A nanobody against an Acidimicrobiales anti-sigma factor antagonist

The surface covered by this nanobody was a largely helical patch on an anti-sigma factor antagonist from Acidimicrobiales, with hydrophobic side chains and exposed backbone lying among charged residues. All structures and binding effects described here were computed, and none was measured.

Target sequence: MSDELSRPALLDVTVDRGATSTTILLAGDLDPATAPTLAAAIDEVVADPTVDALVLDLAGLAFVDSSGLRAFVTAREALADRGTGLVLRNPSPNTRRLLDITGLGEIIAVE

Starting nanobody: QVQLQESGGGLVQAGGSLRLSCAASGNIFSNYAFGWYRQAPGKEREFVAAIIEDGDTRYADSVKGRFTISRDNAKNTVYLQMNSLKPEDTAVYYCASSVNGYWGQGTQVTVSS

Backbone model:
């Protein structure tokens, strides 16, 4: 008996490219199952040498756990290698608390 | 709601070791993250270490290589093993969880030269 789940993406990722900065808008759930979707979007931005700053807009993020935050750490590390800044924008109160507990708010700008 | 109790602090000479414990009461699920923070007199609280639900860890640069955070889910306890202690590690150490923010009362660590 197959009980394979085939479901739509639980994280929508929208990329809004500006002149020198790019904003990735996140909507839905960020967890270990959806983190690869965010990682792929970040890899595309990192491949573009004209991007000086990346903003992750968290306003639409309905759920995030601490395992899902690993994507933010990986993004920060990849962007630091080429001197590109990373900003997290519009975290919910729960997301902000998680950023504080894990120490990410000390190494990634949050607005 | 989770209540946290730190223990294991004390006076130790520079170069020595201490192991801090953070015992959690109430319902603790293995899918929660925990962190250690410290605050020296007259300074702001600073991040020390965190462990997330899958066991991955993060450390402040000032303690990396000297401190190790770990968890024992059977005992609902998080540990901070502190080796090669320096006088600048002197502080009150607090633990916190991702569920309820910061709950610990703190344990004093004093490192003498």
């Amino acid at each position: 008996m197959s009980d394979e789940l085939s479901r739509p993406a639980l994280l929508d990722v929208t990329v809004d490219r500006g002149a020198t900065s790019t904003t990735i808008l996140l909507a839905g759930d960020l967890d270990p199952a959806t983190a690869p979707t965010l990682a792929a979007a970040i890899d595309e931005v990192v491949a573009d040498p004209t991007v000086d700053a990346l903003v992750l807009d968290l306003a639409g993020l309905a759920f995030v756990d601490s395992s899902g935050l690993r994507a933010f750490v990986t993004a920060r590390e990849a962007l630091a290698d080429r001197g590109t800044g990373l900003v997290l924008r519009n975290p919910s109160p729960n997301t902000r608390r998680l950023l504080d507990i894990t120490g990410l708010g000390e190494i990634i700008a949050v607005e | 709601q989770v209540q946290l109790q730190e223990s294991g602090g004390g006076l130790v000479q520079a170069g020595g070791s201490l192991r801090l414990s953070c015992a959690a009461s109430g319902n603790i699920f293995s899918n929660y993250a925990f962190g250690w923070y410290r605050q020296a007199p007259g300074k702001e609280r600073e991040f020390v270490a965190a462990i997330i639900e899958d066991g991955d860890t993060r450390y402040a640069d000032s303690v990396k290589g000297r401190f190790t955070i770990s968890r024992d889910n059977a005992k609902n306890t998080v540990y901070l093993q502190m080796n090669s202690l320096k006088p600048e590690d002197t502080a009150v150490y607090y633990c916190a969880s991702s569920v309820n923010g910061y709950w610990g009362q703190g344990t004093q660590v004093t490192v003498s030269s």

Residues are numbered sequentially along each chain, without an antibody numbering scheme. In the starting model, the binder's CDR2 loop reached the target's Ser66 and Arg70, while its framework residues Tyr37 and Phe47 lay along the target's stretch from Asp100 to Glu106. Each design was made by editing the best binder so far, called the reference, and was compared with it.

Design 1. With Phe34→Tyr, Gly35→Leu and Asp54→Gly in the binder, the predicted verdict was weaker binding. CDR1 positions 34 and 35 had only grazed the target's Ile101, while Asp54 in CDR2 had formed a salt bridge with the target's Arg70. The variant could not be placed reliably. Added bulk in CDR1 or the missing charge could have been responsible.

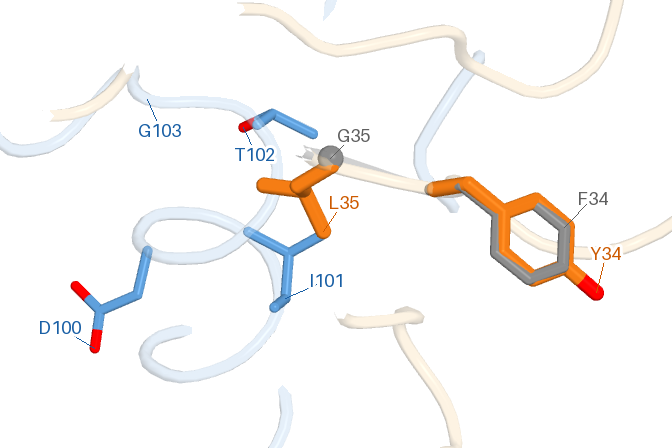
Gly35→Leu and Phe34→Tyr overlaid on the earlier pose near target Asp100 to Gly103, with old side chains gray, new ones orange and target residues blue. Here and below, any dashes link polar atoms that lie close in one sampled model; the text follows the consensus of the predictions, so the two can differ.

Design 2. Arg58→Asn and Gly101→Pro likely disfavored complex formation. Arg58, in CDR2, had hydrogen-bonded to the backbone of the target's Thr102 and Gly103 and rested against its Leu104. The binder's Gly101, in CDR3, had hardly reached the target's Arg97. Asparagine shortens the reach and proline restricts the backbone, but with no dependable pose their effects could not be separated.

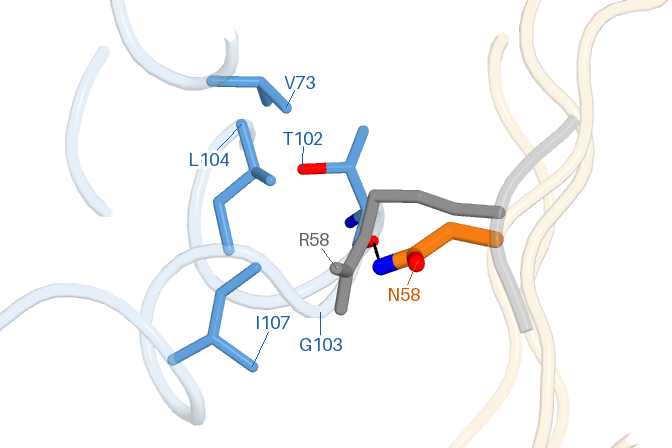
Arg58→Asn beside target Thr102, Gly103 and Leu104.

Design 3. Under Ile52→Leu and Asn100→Ser, predicted binding was better. Leu52 in CDR2 kept isoleucine's contact with the target's Ser66 and also reached its Thr102, perhaps because leucine branches farther from the backbone. In CDR3, Ser100 made a backbone hydrogen bond with the target's Arg97, which asparagine had only brushed. The binder's Tyr37 gained packing against target Asp100 and its Glu53 bonded to the backbone of target Ser66, although Arg58 let go of target Gly103. Both edits were carried forward, with the credit undivided.

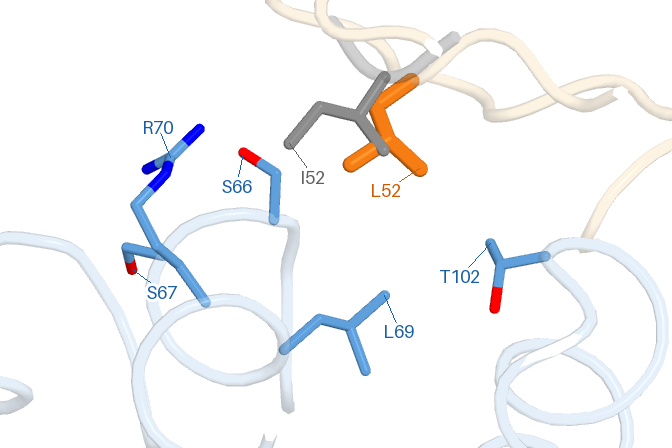
Ile52→Leu near target Ser66, Leu69, Arg70 and Thr102.

Design 4. Built into the new reference, Ser98→Tyr and Ser100→Arg were predicted to loosen binding greatly. In CDR3, Ser98 had lightly touched the target's Arg97, Leu98 and Ile101, and Ser100 had made the backbone bond to that arginine. No credible complex emerged. Two large side chains may have crowded the loop, and one brought positive charge toward an already positive residue.

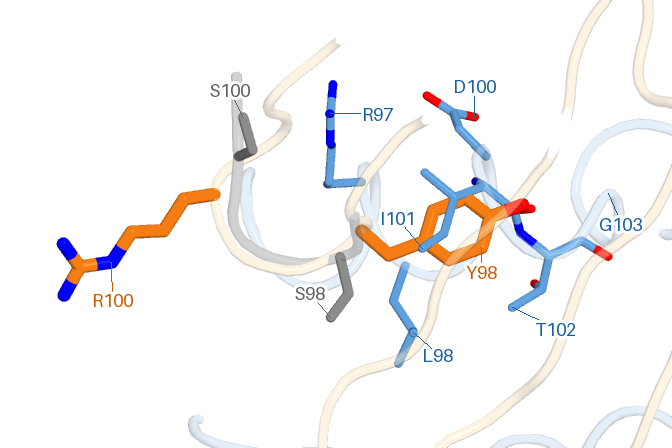
Ser98→Tyr and Ser100→Arg overlaid on the earlier pose near target Arg97, Leu98 and Ile101.

Design 5. For Glu53→Leu, Asp56→Leu and Ser100→Asp, the computed verdict was poorer binding. Leu53 removed a negative charge from beside the target's Asp65, but gave up glutamate's hydrogen bonds to target Ser66 and found no lasting contact. Leu56 traded a salt bridge with target Arg70 for packing against Ser66. The binder's Asp100 only skimmed target Arg97, despite the opposite charge, and Tyr37 lost its packing on the target's Asp100. The losses apparently outweighed any relief from repulsion.

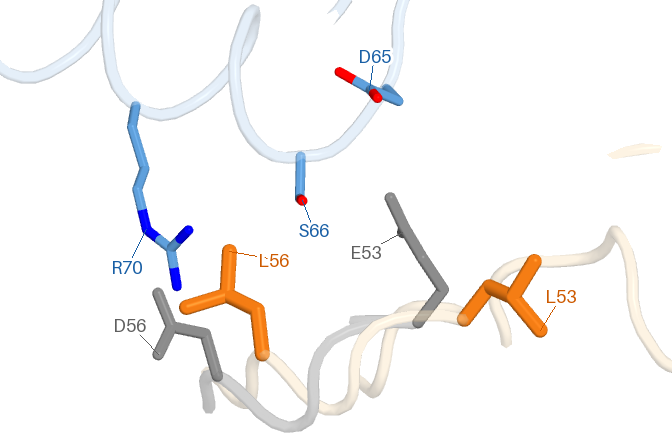
Glu53→Leu and Asp56→Leu near target Asp65, Ser66 and Arg70.

Design 6. Ala50→Asp and Ser98→Gly likely disfavored complex formation strongly, and the binder's position became uncertain. Ala50 in CDR2 had sat against the target's Thr102, where a carboxylate might be costly to strip of water. Glycine at 98 removed a side chain that had made only light contact. This pairing could not show which mattered.

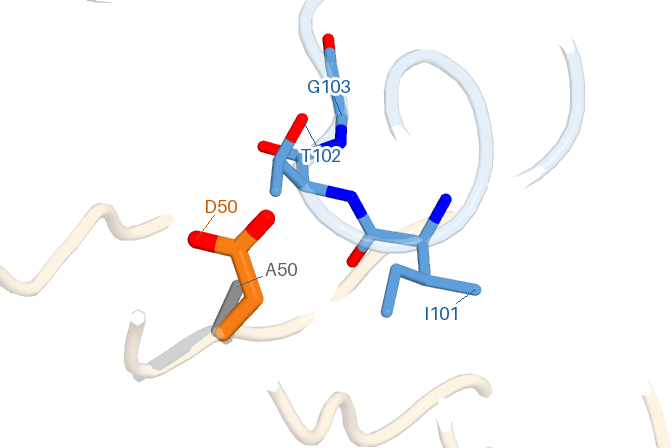
Ala50→Asp overlaid on the earlier pose near target Ile101, Thr102 and Gly103.

Design 7. Under Arg58→Ser and Ser100→Thr, modelled binding was far worse, with no trustworthy pose. Serine was probably too short to replace arginine's hydrogen bond to the target's Thr102 backbone and its packing on target Leu104. Threonine kept the hydroxyl at position 100, but its branch may have disturbed the backbone bond to target Arg97.

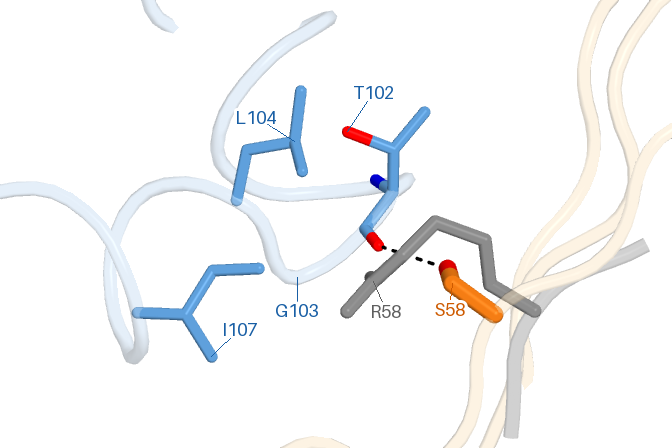
Arg58→Ser beside target Thr102, Gly103 and Leu104.

Design 8. Introduced alone, Arg58→Asn was predicted to loosen binding. The model no longer settled on a placement, where arginine had held the target's Thr102 backbone and leaned on its Leu104. In this reference, a shorter neutral amide was apparently not enough to secure that part of the interface.

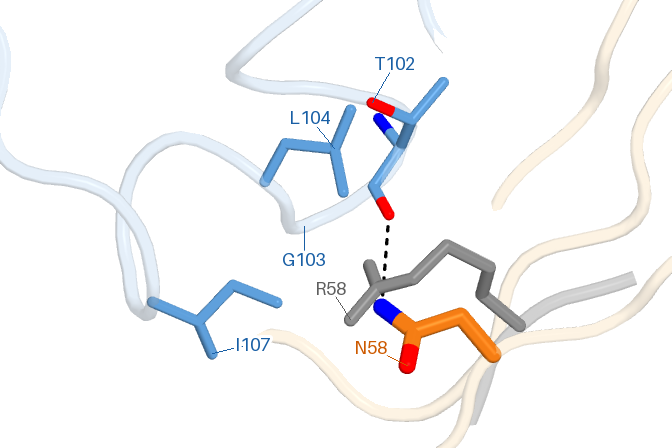
Arg58→Asn near target Thr102, Leu104 and Ile107.

Design 9. The prediction for Ser98→Gly alone was much weaker binding, without a reliable pose. Serine's faint contacts with the target's Arg97, Leu98 and Ile101 did not explain so large a drop, though glycine may have made CDR3 too flexible. This edit could have accounted for design 6 by itself, leaving the effect of Ala50→Asp unknown.

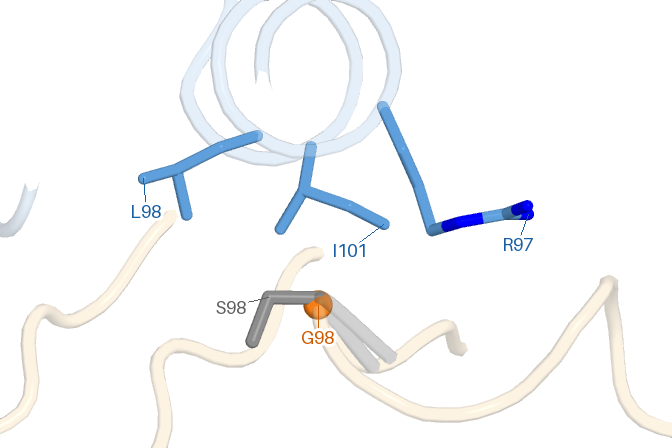
Ser98→Gly near target Arg97, Leu98 and Ile101.

Design 10. Asp56→Tyr likely left complex formation about unchanged. The salt bridge to the target's Arg70 gave way to tyrosine packing against the same residue, and the binder's Leu52 picked up target Leu69. An aromatic ring can lie along an arginine side chain, which seemed a fair exchange for the ion pair. The reference stayed as it was.

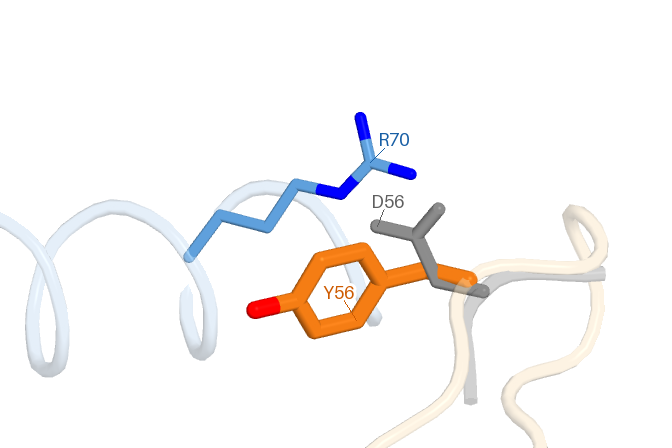
Asp56→Tyr beside target Arg70.

Design 11. Under Phe34→Arg and Glu53→Asn, predicted binding was much worse, and no convincing arrangement was found. Phe34 had scarcely met the target's Ile101, so a charge there may have upset the nanobody's own packing. Asn53 would remove the repulsion with target Asp65, but might not reproduce glutamate's hydrogen bonds to target Ser66.

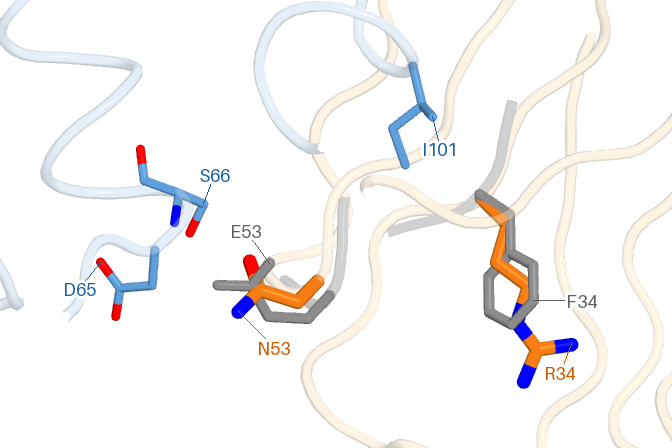
Glu53→Asn and Phe34→Arg overlaid on the earlier pose near target Asp65, Ser66 and Ile101.

Design 12. Placed in the reference, Arg58→Gln was computed to loosen binding severely. Glutamine is longer than asparagine and can also donate hydrogen bonds, yet it too left the pose unresolved. Arginine's combined hold on the target's Thr102 backbone and Leu104 seemed hard to replace in this setting.

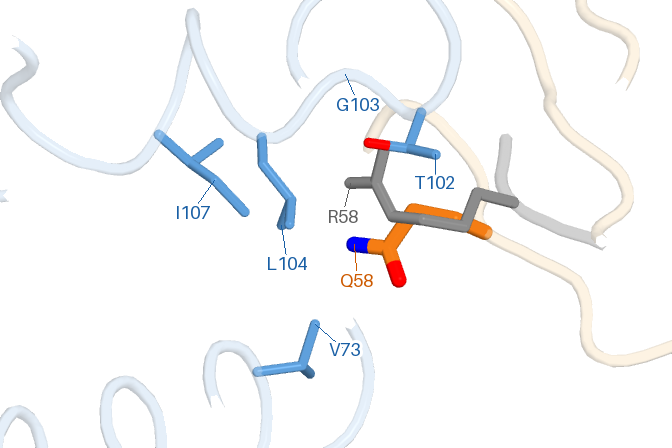
Arg58→Gln near target Val73, Thr102 and Leu104.

Design 13. With Leu52→Gln, Glu53→Arg and Ser97→Leu, the modelled verdict was far weaker binding. Leu52 had packed against the target's Ser66 and Thr102, Glu53 had bonded to that serine, and the binder's Ser97 in CDR3 had made a backbone hydrogen bond with target Arg97. Arg53 might have paired with target Asp65, but there was no secure pose to show it, and no single edit could be blamed.

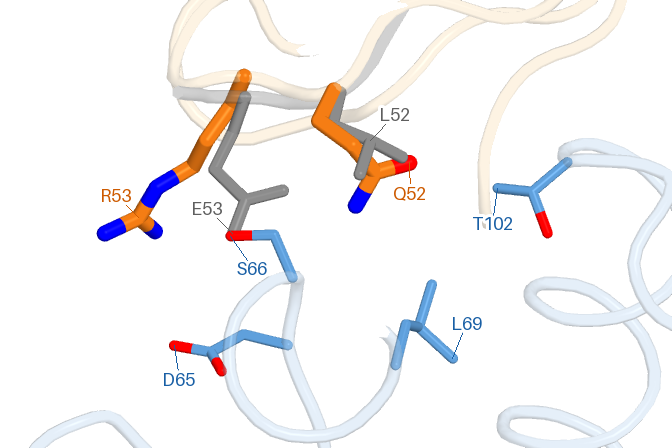
Glu53→Arg and Leu52→Gln overlaid on the earlier pose near target Asp65, Ser66 and Thr102.

Design 14. Ala50→Arg likely disfavored complex formation by a wide margin. Alanine's methyl group had rested on the target's Thr102, and with arginine the binder could not be positioned with any assurance. The simplest inference was that this spot had too little room for a long, charged side chain.

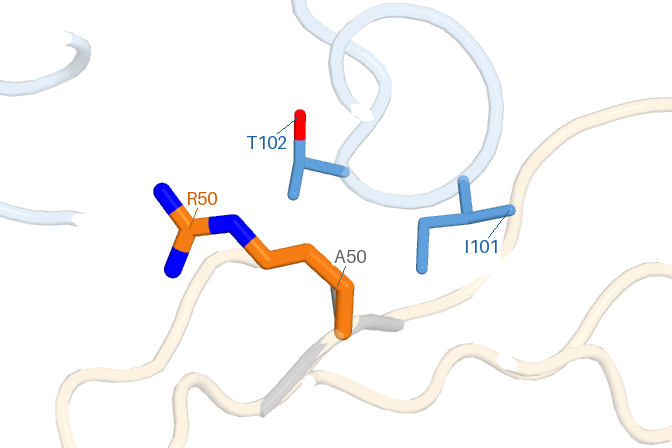
Ala50→Arg overlaid on the earlier pose near target Ile101 and Thr102.

Design 15. Under Ser97→Arg, expected binding was far worse, and the pose was again doubtful. The binder's serine had made a backbone hydrogen bond with the target's Arg97. Such a bond depends on the loop's position, which a bulky side chain could have shifted, and repulsion between the arginines may have added to the cost.

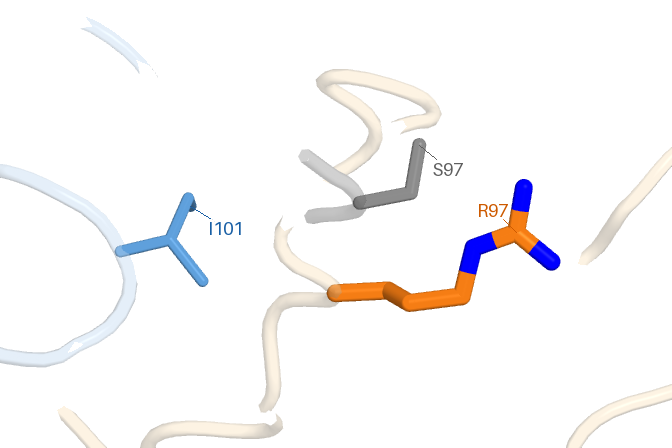
Ser97→Arg near target Ile101.

Design 16. Engineered into the reference together, Glu53→Val, Asp56→Tyr and Arg58→Asn were predicted to tighten binding. Val53 removed the like charge near the target's Asp65, kept a backbone hydrogen bond with its Ser66, and packed against its Ser66 and Ser67. Tyr56 exchanged the salt bridge for packing on target Arg70 and Val73. Asn58 retained the bond to the target's Thr102 backbone but no longer touched its Leu104. The binder's Leu52 and Asp54 gave up contacts with Ser66 and packed on Arg70, and its Asn31 bonded to Asp65. Since Tyr56 alone had been neutral and Asn58 alone unfavorable, the gain presumably came from Val53 or from the combination. All three were carried forward.

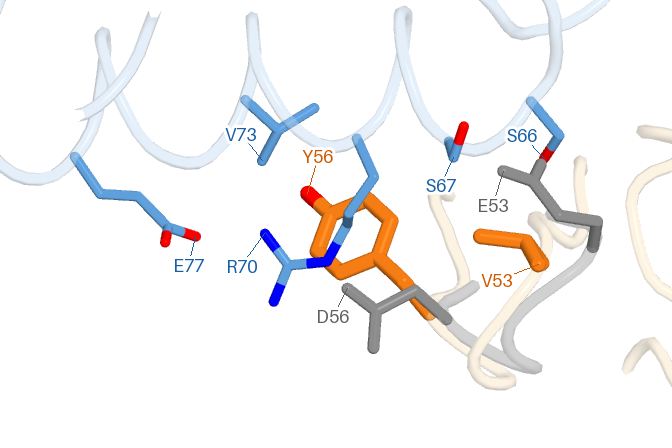
Glu53→Val and Asp56→Tyr near target Ser66, Ser67, Arg70 and Val73, with the old binder laid onto the new pose.

Design 17. For Ala33→Ile, the predicted verdict was improved binding. Alanine in CDR1 had only just reached the target's Ser66 and Thr102, and isoleucine packed against both. The larger hydrophobic side chain probably filled spare room between them, enough to offset the loss of the hydrogen bond from binder Asn31 to target Asp65. This design became the reference.

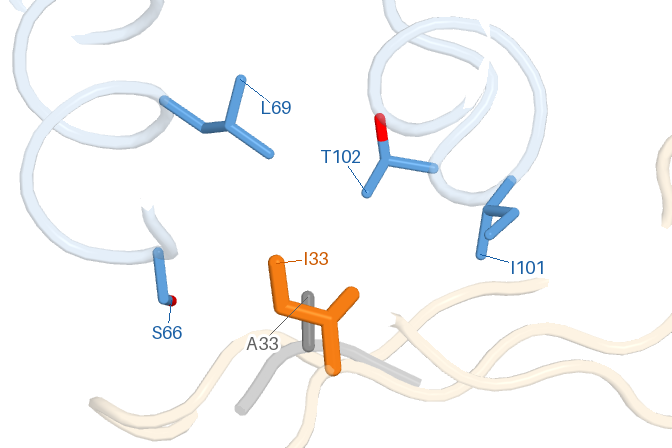
Ala33→Ile near target Ser66, Leu69, Ile101 and Thr102.

Design 18. Ser98→Val, Val99→Glu and Gly101→Asp, all in CDR3, likely disfavored complex formation. The binder's Ser98, which by then had a backbone hydrogen bond with target Arg97, gave way to a valine packing on target Ile101. Glu99 hovered by the target's Asp65 and Ser66, whereas the old valine had grazed Arg97. The binder's Asp101 gained a salt bridge with Arg97, but the lost backbone bond or the new negative charge near Asp65 may have cost more.

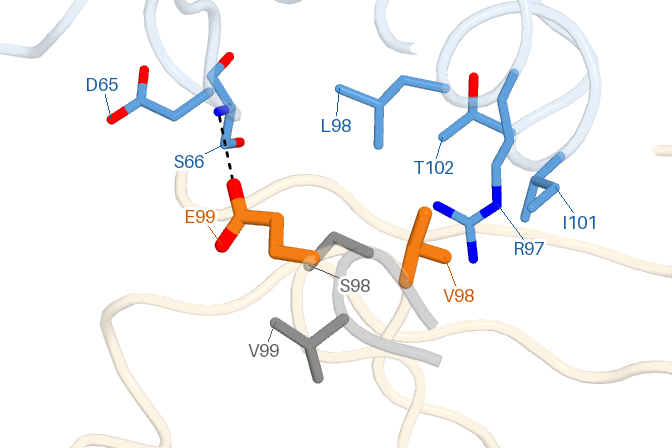
Ser98→Val and Val99→Glu near target Asp65, Ser66, Arg97 and Ile101.

Design 19. Under Phe34→Tyr, Tyr56→Ile and Gly101→Asp, computed binding was far worse, and no dependable complex remained. Isoleucine removed the ring that had covered the target's Arg70 and Val73, a plausible cause. The binder's Phe34 and Gly101 had made only marginal contact with target Ile101 and Arg97 respectively, but effects on the nanobody's own shape could not be excluded.

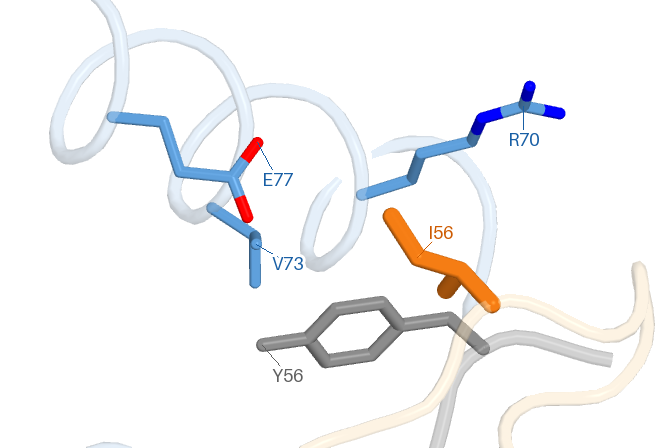
Tyr56→Ile near target Arg70, Val73 and Glu77.

The best binder overall was design 17, which carried Ala33→Ile, Ile52→Leu, Glu53→Val, Asp56→Tyr, Arg58→Asn and Asn100→Ser. It was predicted to bind far better than the starting nanobody, although its modelled interface was only moderately confident.

Final nanobody: QVQLQESGGGLVQAGGSLRLSCAASGNIFSNYIFGWYRQAPGKEREFVAAILVDGYTNYADSVKGRFTISRDNAKNTVYLQMNSLKPEDTAVYYCASSVSGYWGQGTQVTVSS

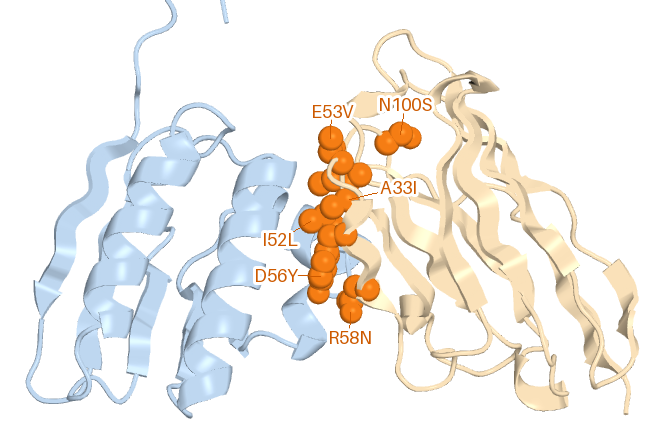
The final complex, with the target pale blue, the binder pale orange and side chains that differ from the start as orange spheres.

On this target, the predictions favored close, mostly hydrophobic packing around Thr102 and Ser66. The binder covered Thr102 with Ile33, Phe47, Leu52 and a small Ala50, and met Ser66 with Ile33 and an uncharged Val53. The target's Arg70 was held by an acid at binder position 54 and an aromatic ring at 56, which also reached target Val73. Backbone hydrogen bonds completed the site, from binder Tyr37 and Asn58 to the target's main chain at Asp100 and Thr102, and between binder Ser97 and Ser98 and target Arg97.

The predictions argued against arginine at binder positions 50 and 97, glycine at 98, and shortening Arg58 on its own, since asparagine was favored there only alongside Val53 and Tyr56. More tentatively, because the edits came in groups, they favored leaving Phe34 alone, keeping the CDR3 serines, and avoiding negative charge near the target's Asp65.